Tuning a minibinder against an Sm domain protein

The starting design is a 66-residue minibinder whose three strands and helix sit against an Sm domain-containing protein from the TACK group of archaea.

Target sequence: MKITPIKLLGRAVNTKITVKLKSGDEYTGILEKCDVNMNLIIVDAEEVNNGTTIAKYGRIFIRGNNILYVKLDSTQVIWT

Starting design: DDHIIEIITPYIEDGKPKRLVLVTEIDKKGNVRALAAFVVDEYGNAKRISFDEFEEKFEKIIEASQ

In silico complex, binder last:
């Protein structure tokens, strides 16, 4: 199966992610939903600055056009 | 106006921190597509990999994370 961004992010639904916006703003929270345009709904969202929470939000919507990167919460170890 | 979004999956391979990176593009209509895939080592050196290799590594990382 050919990898697509929406299918990749779909595997991260209900996991904690970090989203960095082009503005420099950074958010962490649980990915509730994503769509084919990479628009995101994040629950238990917190705005962070240099790793420190500076504001807490409930449910937020992030437009894909504003995203610089998404970091998935995957710290697992693999051996090859 | 098109722009680049990276999807970054940090992981540890053979005791070394790495990042699995999918580089995507969103166009003016909002359509998103994958452009390239990379493994980035602990020093920041990127090695381009095929989308098939990306998928295989991603599945292993997700399986390990449960």
């Amino acid at each position: 199966m050919k990898i697509t961004p929406i299918k990749l992010l779909g595997r991260a639904v209900n996991t904690k992610i970090t989203v960095k916006l082009k503005s420099g703003d950074e958010y962490t929270g649980i990915l509730e939903k994503c769509d084919v345009n990479m628009n995101l709904i994040i629950v238990d969202a917190e705005e962070v600055n240099n790793g420190t929470t500076i504001a807490k939000y409930g449910r937020i919507f992030i437009r894909g056009n504003n995203i610089l990167y998404v970091k998935l919460d995957s710290t697992q170890v693999i051996w090859t | 106006d098109d722009h680049i979004i990276e999807i970054i999956t940090p992981y540890i391979e053979d005791g070394k921190p790495k990042r699995l990176v999918l580089v995507t593009e969103i166009d003016k209509k909002g359509n998103v597509r994958a452009l390239a895939a990379f493994v980035v080592d602990e020093y920041g050196n990127a090695k381009r990999i095929s989308f098939d290799e990306f998928e295989e590594k991603f599945e292993k990382i997700i399986e390990a994370s449960q």

The binder's first strand pairs with the target's backbone along the stretch from Leu68 to Ile78. Its other strands reach target Pro5, Met38 and Asn65, while its helix lies across target Ile3, Leu8 and Arg11.

All structures and effects here are computed rather than measured, with each effect drawn from a comparison of predicted interfaces. Each step mutates the baseline, meaning the best binder so far, and only a step that improves on it is carried forward. Residues belong to the binder unless marked as the target's.

Step 1. Do Glu59Ala and Lys60Asp make this a better binder?

Prediction: No, a worse one. In the helix, Ala59 gives up the salt bridge from Glu59 to target Arg11, and Asp60 loses the faint contact of Lys60 with target Ile78. The missing charge pair is a plausible cause, though the mutations are not tested separately.

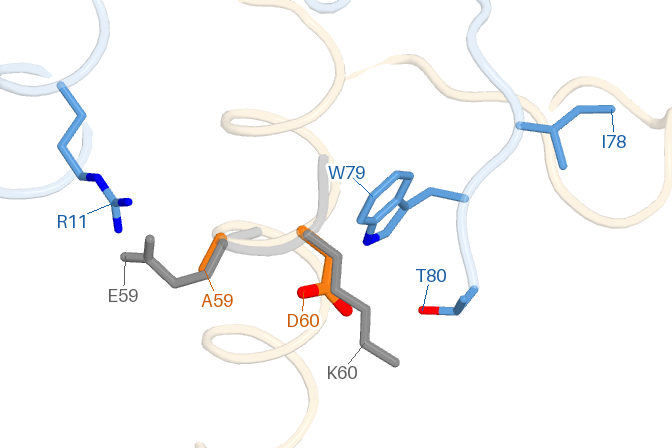
Glu59Ala and Lys60Asp, with old side chains in gray, new ones in orange, and target Arg11, Ile78, Trp79 and Thr80 in blue. Dashes in these pictures mark polar contacts in a single prediction; the text follows the consensus of the predictions, so the two can differ.

Step 2. Is the effect of Leu35Ala on affinity positive, negative, or null?

Prediction: Negative. Neither side chain at this third-strand position has a lasting contact with the target, so direct interactions do not explain the loss. Nearby contacts shift, with Thr24 leaving target Met38 and Val32 leaving target Asn37, which suggests that leucine supports the binder's own fold.

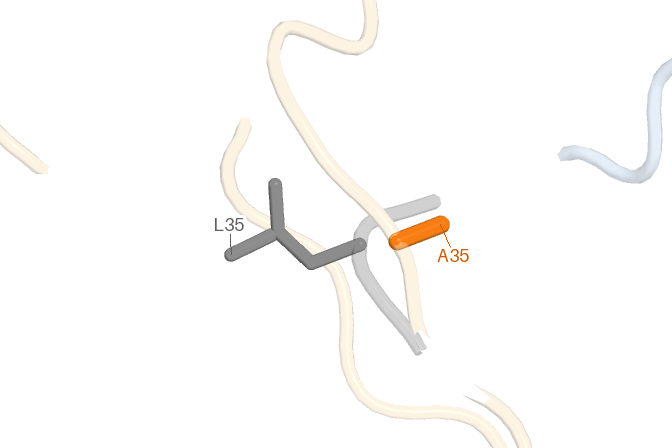
Leu35Ala, with no target residue close enough to be drawn.

Step 3. What is the net effect on binding when the baseline takes on Ile26Met?

Prediction: A net gain, and Met26 joins the baseline. Both side chains reach from the second strand to target Gly64 and Asn65, where flexible, unbranched methionine may settle more easily. Elsewhere, Ser65 gains a backbone hydrogen bond to target Gln76, while Thr24 loses touch with target Met38.

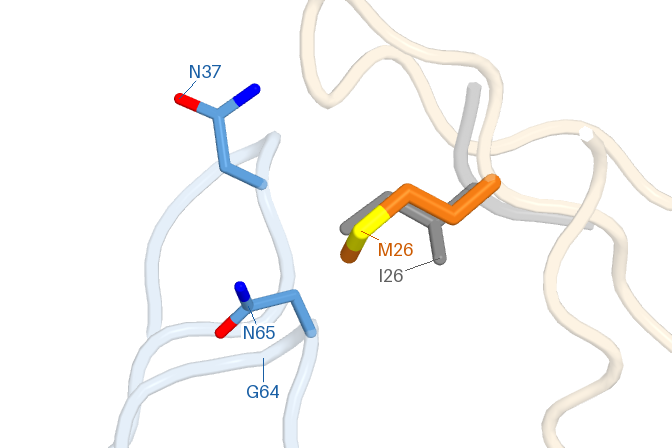
Ile26Met beside target Asn37, Gly64 and Asn65.

Step 4. Do Ile7Leu and Asp52Lys leave the design binding better or worse than the baseline?

Prediction: Neither; binding looks about equal. In the first strand, Leu7 keeps target Pro5, Leu8 and Met38 as partners and trades target Leu9 and Leu72 for Val70. In the helix, Lys52 rests against target Met1, which aspartate only grazes. Leucine probably fills the hydrophobic site much as isoleucine does.

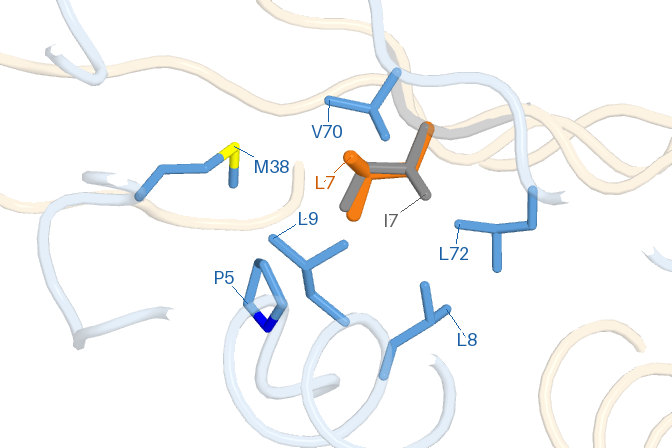
Ile7Leu among target Pro5, Leu8, Leu9, Met38, Val70 and Leu72.

Step 5. Does Tyr11Asn make this a better binder?

Prediction: No, a far worse one. Tyr11 lies against target Ile78, whereas small, polar asparagine finds no steady partner. Along the same strand, Ile5, Ile7 and Ile8 lose target Ile67, Leu9 and Tyr69 respectively, so the ring may help seat the whole first strand.

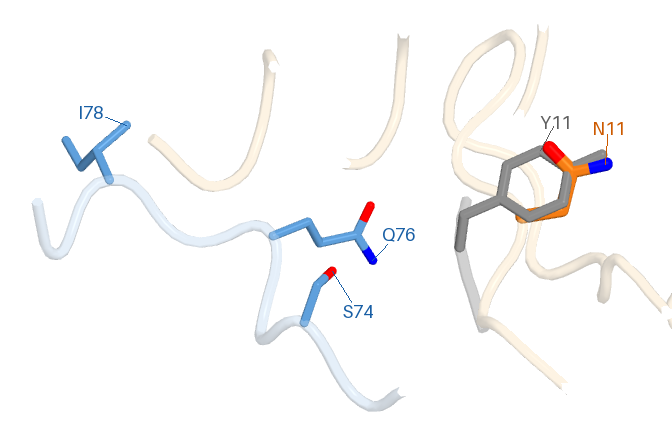
Tyr11Asn near target Ser74, Gln76 and Ile78.

Step 6. Is the effect of Gly15Ala with Ala34Asp on affinity positive, negative, or null?

Prediction: Strongly negative, and the binder can no longer be placed reliably. In the baseline, loop residue Gly15 brushes target Trp79 and third-strand Ala34 meets target Ile3. A charge beside that nonpolar side chain could be costly, or the loop may need glycine's flexibility.

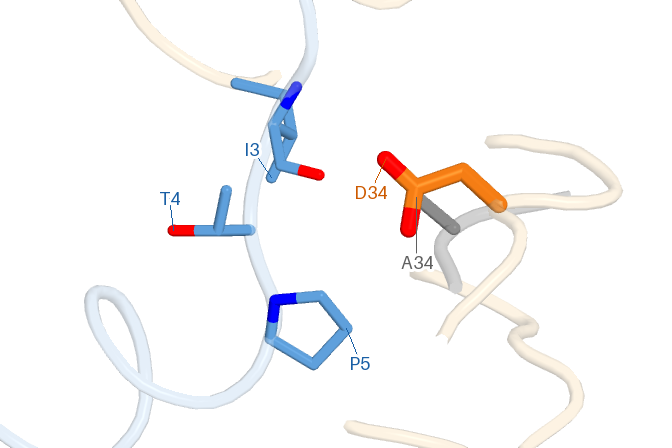
Ala34Asp, overlaid on the baseline's pose, with target Ile3, Thr4 and Pro5.

Step 7. What is the net effect of Ala34Pro on binding?

Prediction: No net effect. Proline meets target Pro5 in place of target Ile3, and Asp14 eases away from target Thr80. One nonpolar contact apparently substitutes for another, even though proline often disturbs strands.

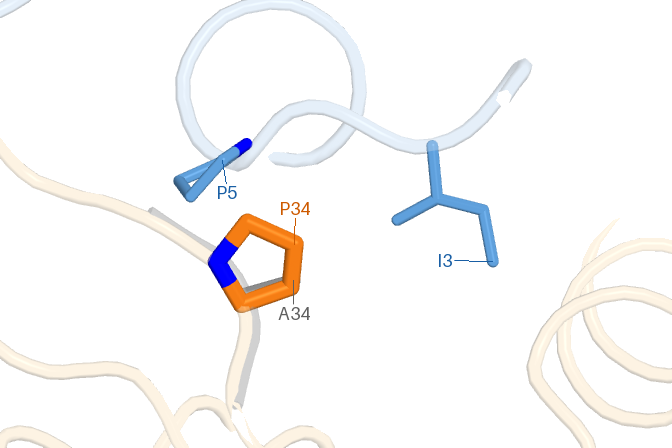
Ala34Pro beside target Ile3 and Pro5.

Step 8. Does Asp14Glu leave binding better or worse than the baseline?

Prediction: Neither; it looks about equal. Loop residue Asp14 forms hydrogen bonds with target Ile78 and Thr80, while the longer glutamate merely skims target Trp79. Those bonds may add little, or a new one from His3 to the backbone of target Ile67 may compensate.

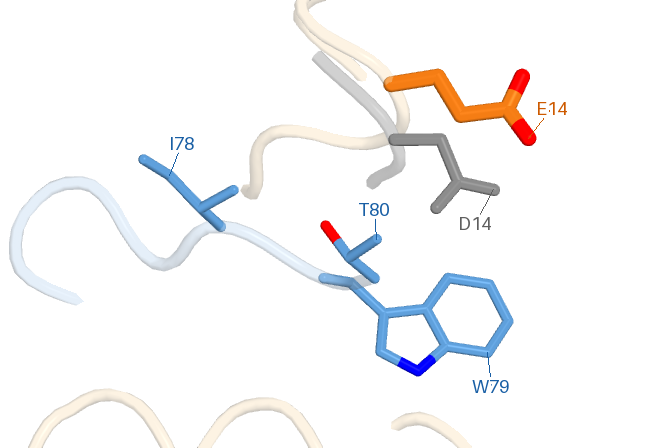
Asp14Glu near target Ile78, Trp79 and Thr80.

Step 9. Do Ile7Ala and Glu13Val improve the binder?

Prediction: No, they make it far worse, leaving its position on the target uncertain. Ile7 normally nestles among target Pro5, Leu8, Leu9, Met38 and Leu72, and Glu13 lies along target Ile78 and Thr80. Alanine probably leaves a hollow in the hydrophobic cluster, although Val13 may share the blame.

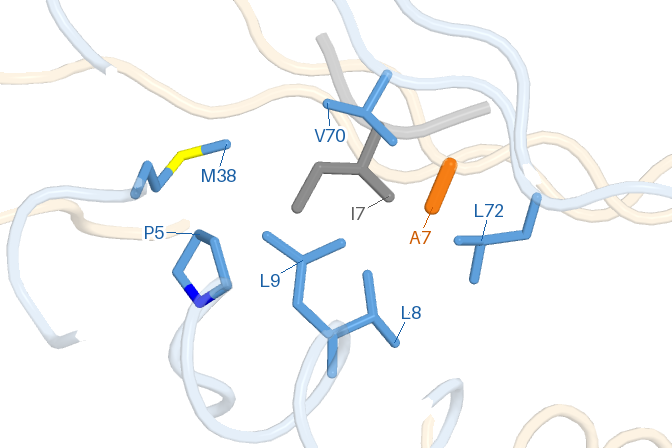
Ile7Ala with target Pro5, Leu8, Leu9, Met38, Val70 and Leu72.

Step 10. Is the effect of Val32Met with Ile62Asp on affinity positive, negative, or null?

Prediction: Negative. Third-strand Met32 keeps target Pro5 and Met38 but loses target Asn37, while Asp62 in the helix gains a salt bridge to target Arg11. Leu22 and Phe51 part from target Ile3, and Phe58 from target Leu72. The lost packing seems to outweigh the new charge pair.

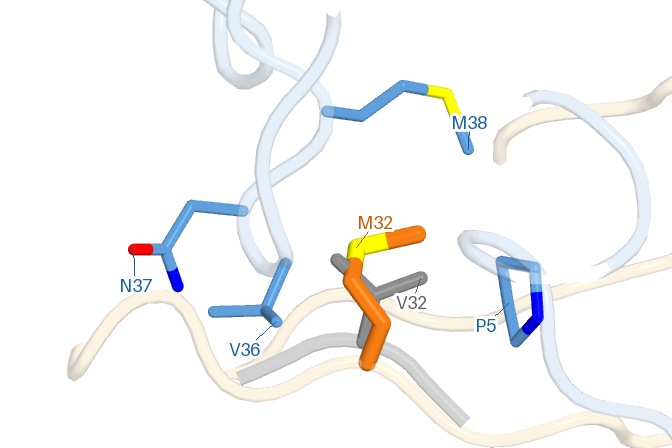
Val32Met beside target Pro5, Val36, Asn37 and Met38.

Step 11. What is the net effect on binding when the baseline takes on His3Gln?

Prediction: No net effect. At the start of the first strand, glutamine preserves histidine's hydrogen bond to target Lys22 and also leans against it. Either polar side chain appears to serve.

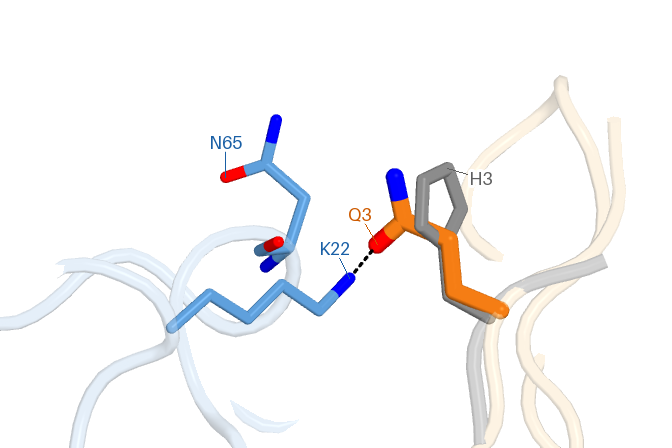
His3Gln near target Lys22 and Asn65.

Step 12. Do Tyr11Ser and Phe58Gln leave binding better or worse than the baseline?

Prediction: Far worse, and no dependable bound arrangement emerges. Polar groups replace the ring that covers target Ile78 and the helix ring that meets target Leu8, Arg11 and Leu72. Step 5 suggests that losing Tyr11 could suffice, so the share due to Phe58 is unknown.

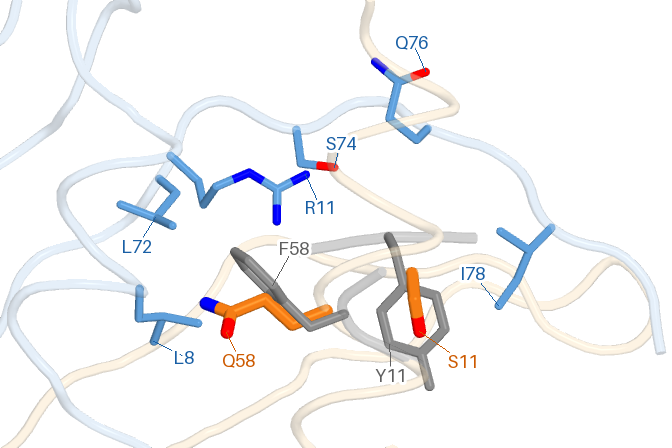
Tyr11Ser and Phe58Gln, overlaid on the baseline's pose, with target Leu8, Arg11, Leu72 and Ile78.

Step 13. Does Gln66Arg make this a better binder?

Prediction: No, it is about the same. The terminal glutamine hardly reaches target Arg11. Arginine forms a hydrogen bond to that residue's backbone but also brings two positive charges together, and these effects may cancel.

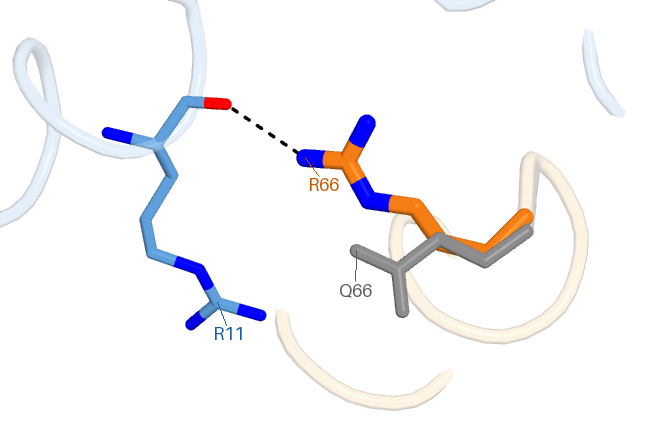
Gln66Arg beside target Arg11.

Step 14. Is the effect of Lys60Arg with Ser65Ala on affinity positive, negative, or null?

Prediction: Positive, and both mutations enter the baseline. Where lysine only grazes target Ile78, Arg60 lies against it and forms a hydrogen bond to the backbone of target Trp79. Ala65 keeps serine's contacts with target Gln76, and Ile12 picks up target Thr75. Arginine's added contacts may explain the gain, but alanine's preference for helices could also contribute.

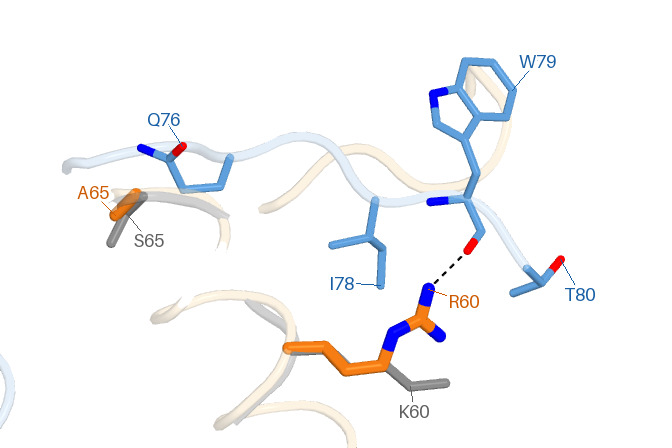
Lys60Arg and Ser65Ala with target Gln76, Ile78, Trp79 and Thr80.

Step 15. What is the net effect of Ile7Phe on binding?

Prediction: A large net loss. Phenylalanine retains target Leu9 and Met38 but exchanges target Leu8 for Pro5. Farther along, Tyr11 leaves target Ile78, and Ile12 switches its backbone pairing from target Gln76 to Val77. The ring seems too bulky for this site and may push the strand out of place.

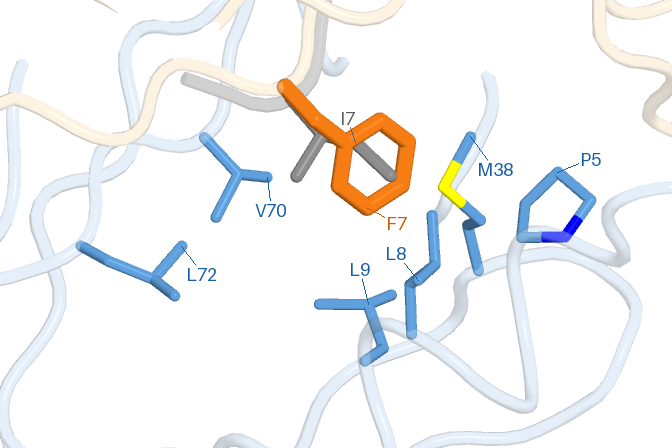
Ile7Phe among target Pro5, Leu8, Leu9, Met38, Val70 and Leu72.

Step 16. Do Thr24Asp and Ile62Met leave binding better or worse than the baseline?

Prediction: Worse. Second-strand Asp24 still meets target Pro5, and Met62 makes fuller contact with target Arg11, but Ala34 loses target Ile3 and Ile61 loses target Ile78. A charge against nonpolar proline may be the cost. However, both variants that replace Ile62 fare worse, so that residue may matter too.

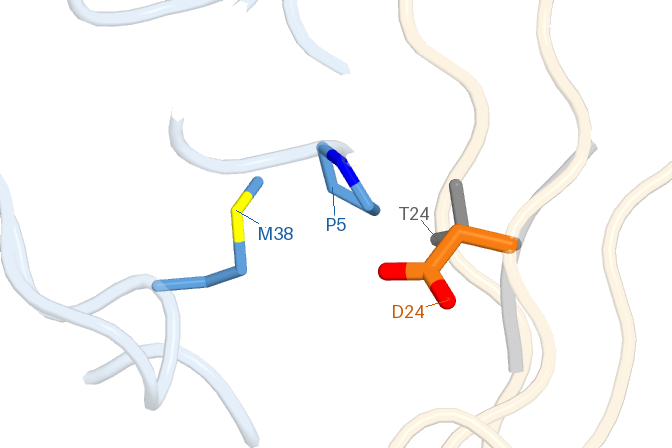
Thr24Asp beside target Pro5 and Met38.

Step 17. Does Ala65Val improve the binder?

Prediction: No, it makes little difference. Near the helix end, valine leaves target Gln76 for target Thr15 and Ser74. Tyr11 and Ile12 lose some contacts while Thr9 and Pro10 gain others, apparently an even trade. Similar losses appear in step 15, so they alone probably do not explain that result.

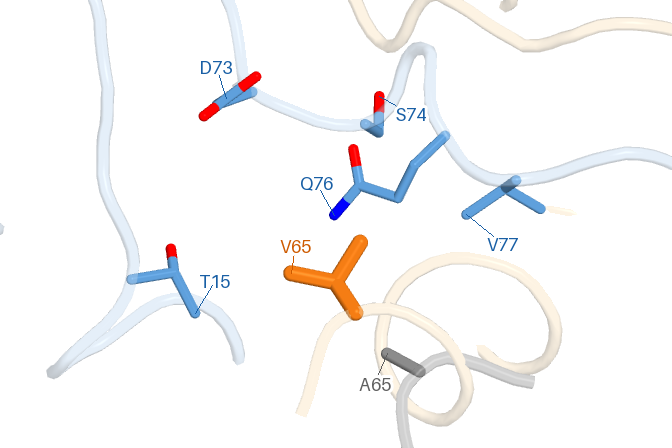
Ala65Val near target Thr15, Ser74 and Gln76.

Step 18. Is the effect of His3Gln with Glu55Ala on affinity positive, negative, or null?

Prediction: Null. In this baseline, His3 touches target Asn65 and bonds to the backbone of target Ile67, whereas Gln3 bonds to target Lys22. In the helix, Ala55 meets target Met1 as glutamate does, suggesting that the charge is dispensable.

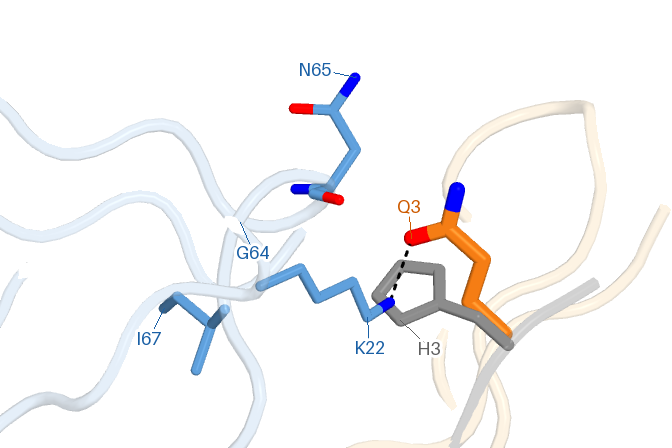
His3Gln with target Lys22, Gly64, Asn65 and Ile67.

Step 19. What is the net effect on binding when the baseline takes on Ala34Leu?

Prediction: No net effect. Leucine keeps target Ile3 and adds target Pro5, but Leu22 and Phe51 lose the former and Thr24 loses the latter. The larger side chain seems simply to take over surface from its neighbors.

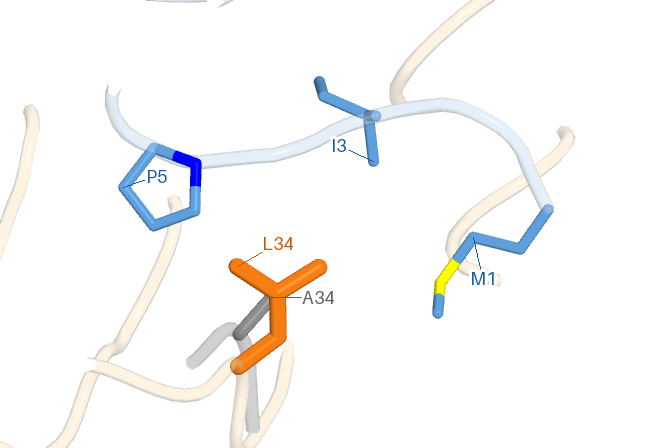
Ala34Leu beside target Met1, Ile3 and Pro5.

The best design overall carries Ile26Met, Lys60Arg and Ser65Ala. It is predicted to bind far better than the start, with a confidently modelled interface.

Final design: DDHIIEIITPYIEDGKPKRLVLVTEMDKKGNVRALAAFVVDEYGNAKRISFDEFEEKFERIIEAAQ

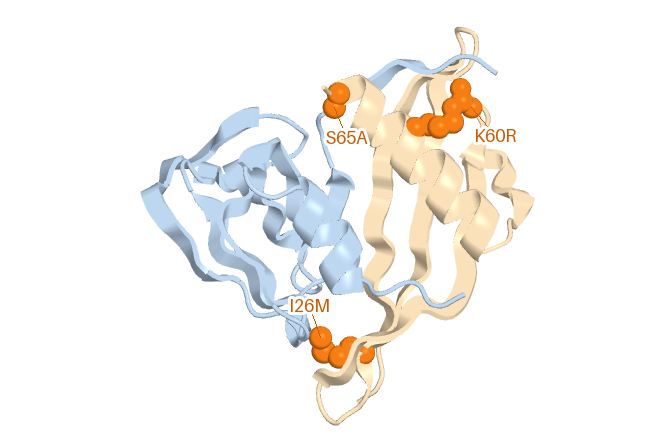
The final complex, with the target in pale blue, the binder in pale orange, and side chains that differ from the start as orange spheres.

Against this target, the predictions favor a strand that pairs with the target's backbone through binder positions 6, 8 and 12, backed by well-fitted hydrophobic side chains. Position 7 appears to need a medium aliphatic residue, isoleucine or probably leucine, and position 11 favors tyrosine beside target Ile78. Leu35 is worth keeping despite having no steady target contact. Val32 against target Pro5 and Met38, Phe58 against target Leu8, and the Glu59 salt bridge to target Arg11 also look useful, though the evidence comes only from paired mutations.

Around that core, the predictions favor methionine at 26, against target Gly64 and Asn65, and arginine at 60, reaching target Ile78 and Trp79, together with alanine at 65. Positions 3, 14 and 66 tolerate the polar replacements tried, and position 34 accepts other nonpolar residues. The changes to avoid are an aromatic ring at 7, a small polar residue at 11 and alanine at 35, and, less certainly, alanine at 7 or a negative charge at 24 or 34, beside the nonpolar patch of target Ile3 and Pro5.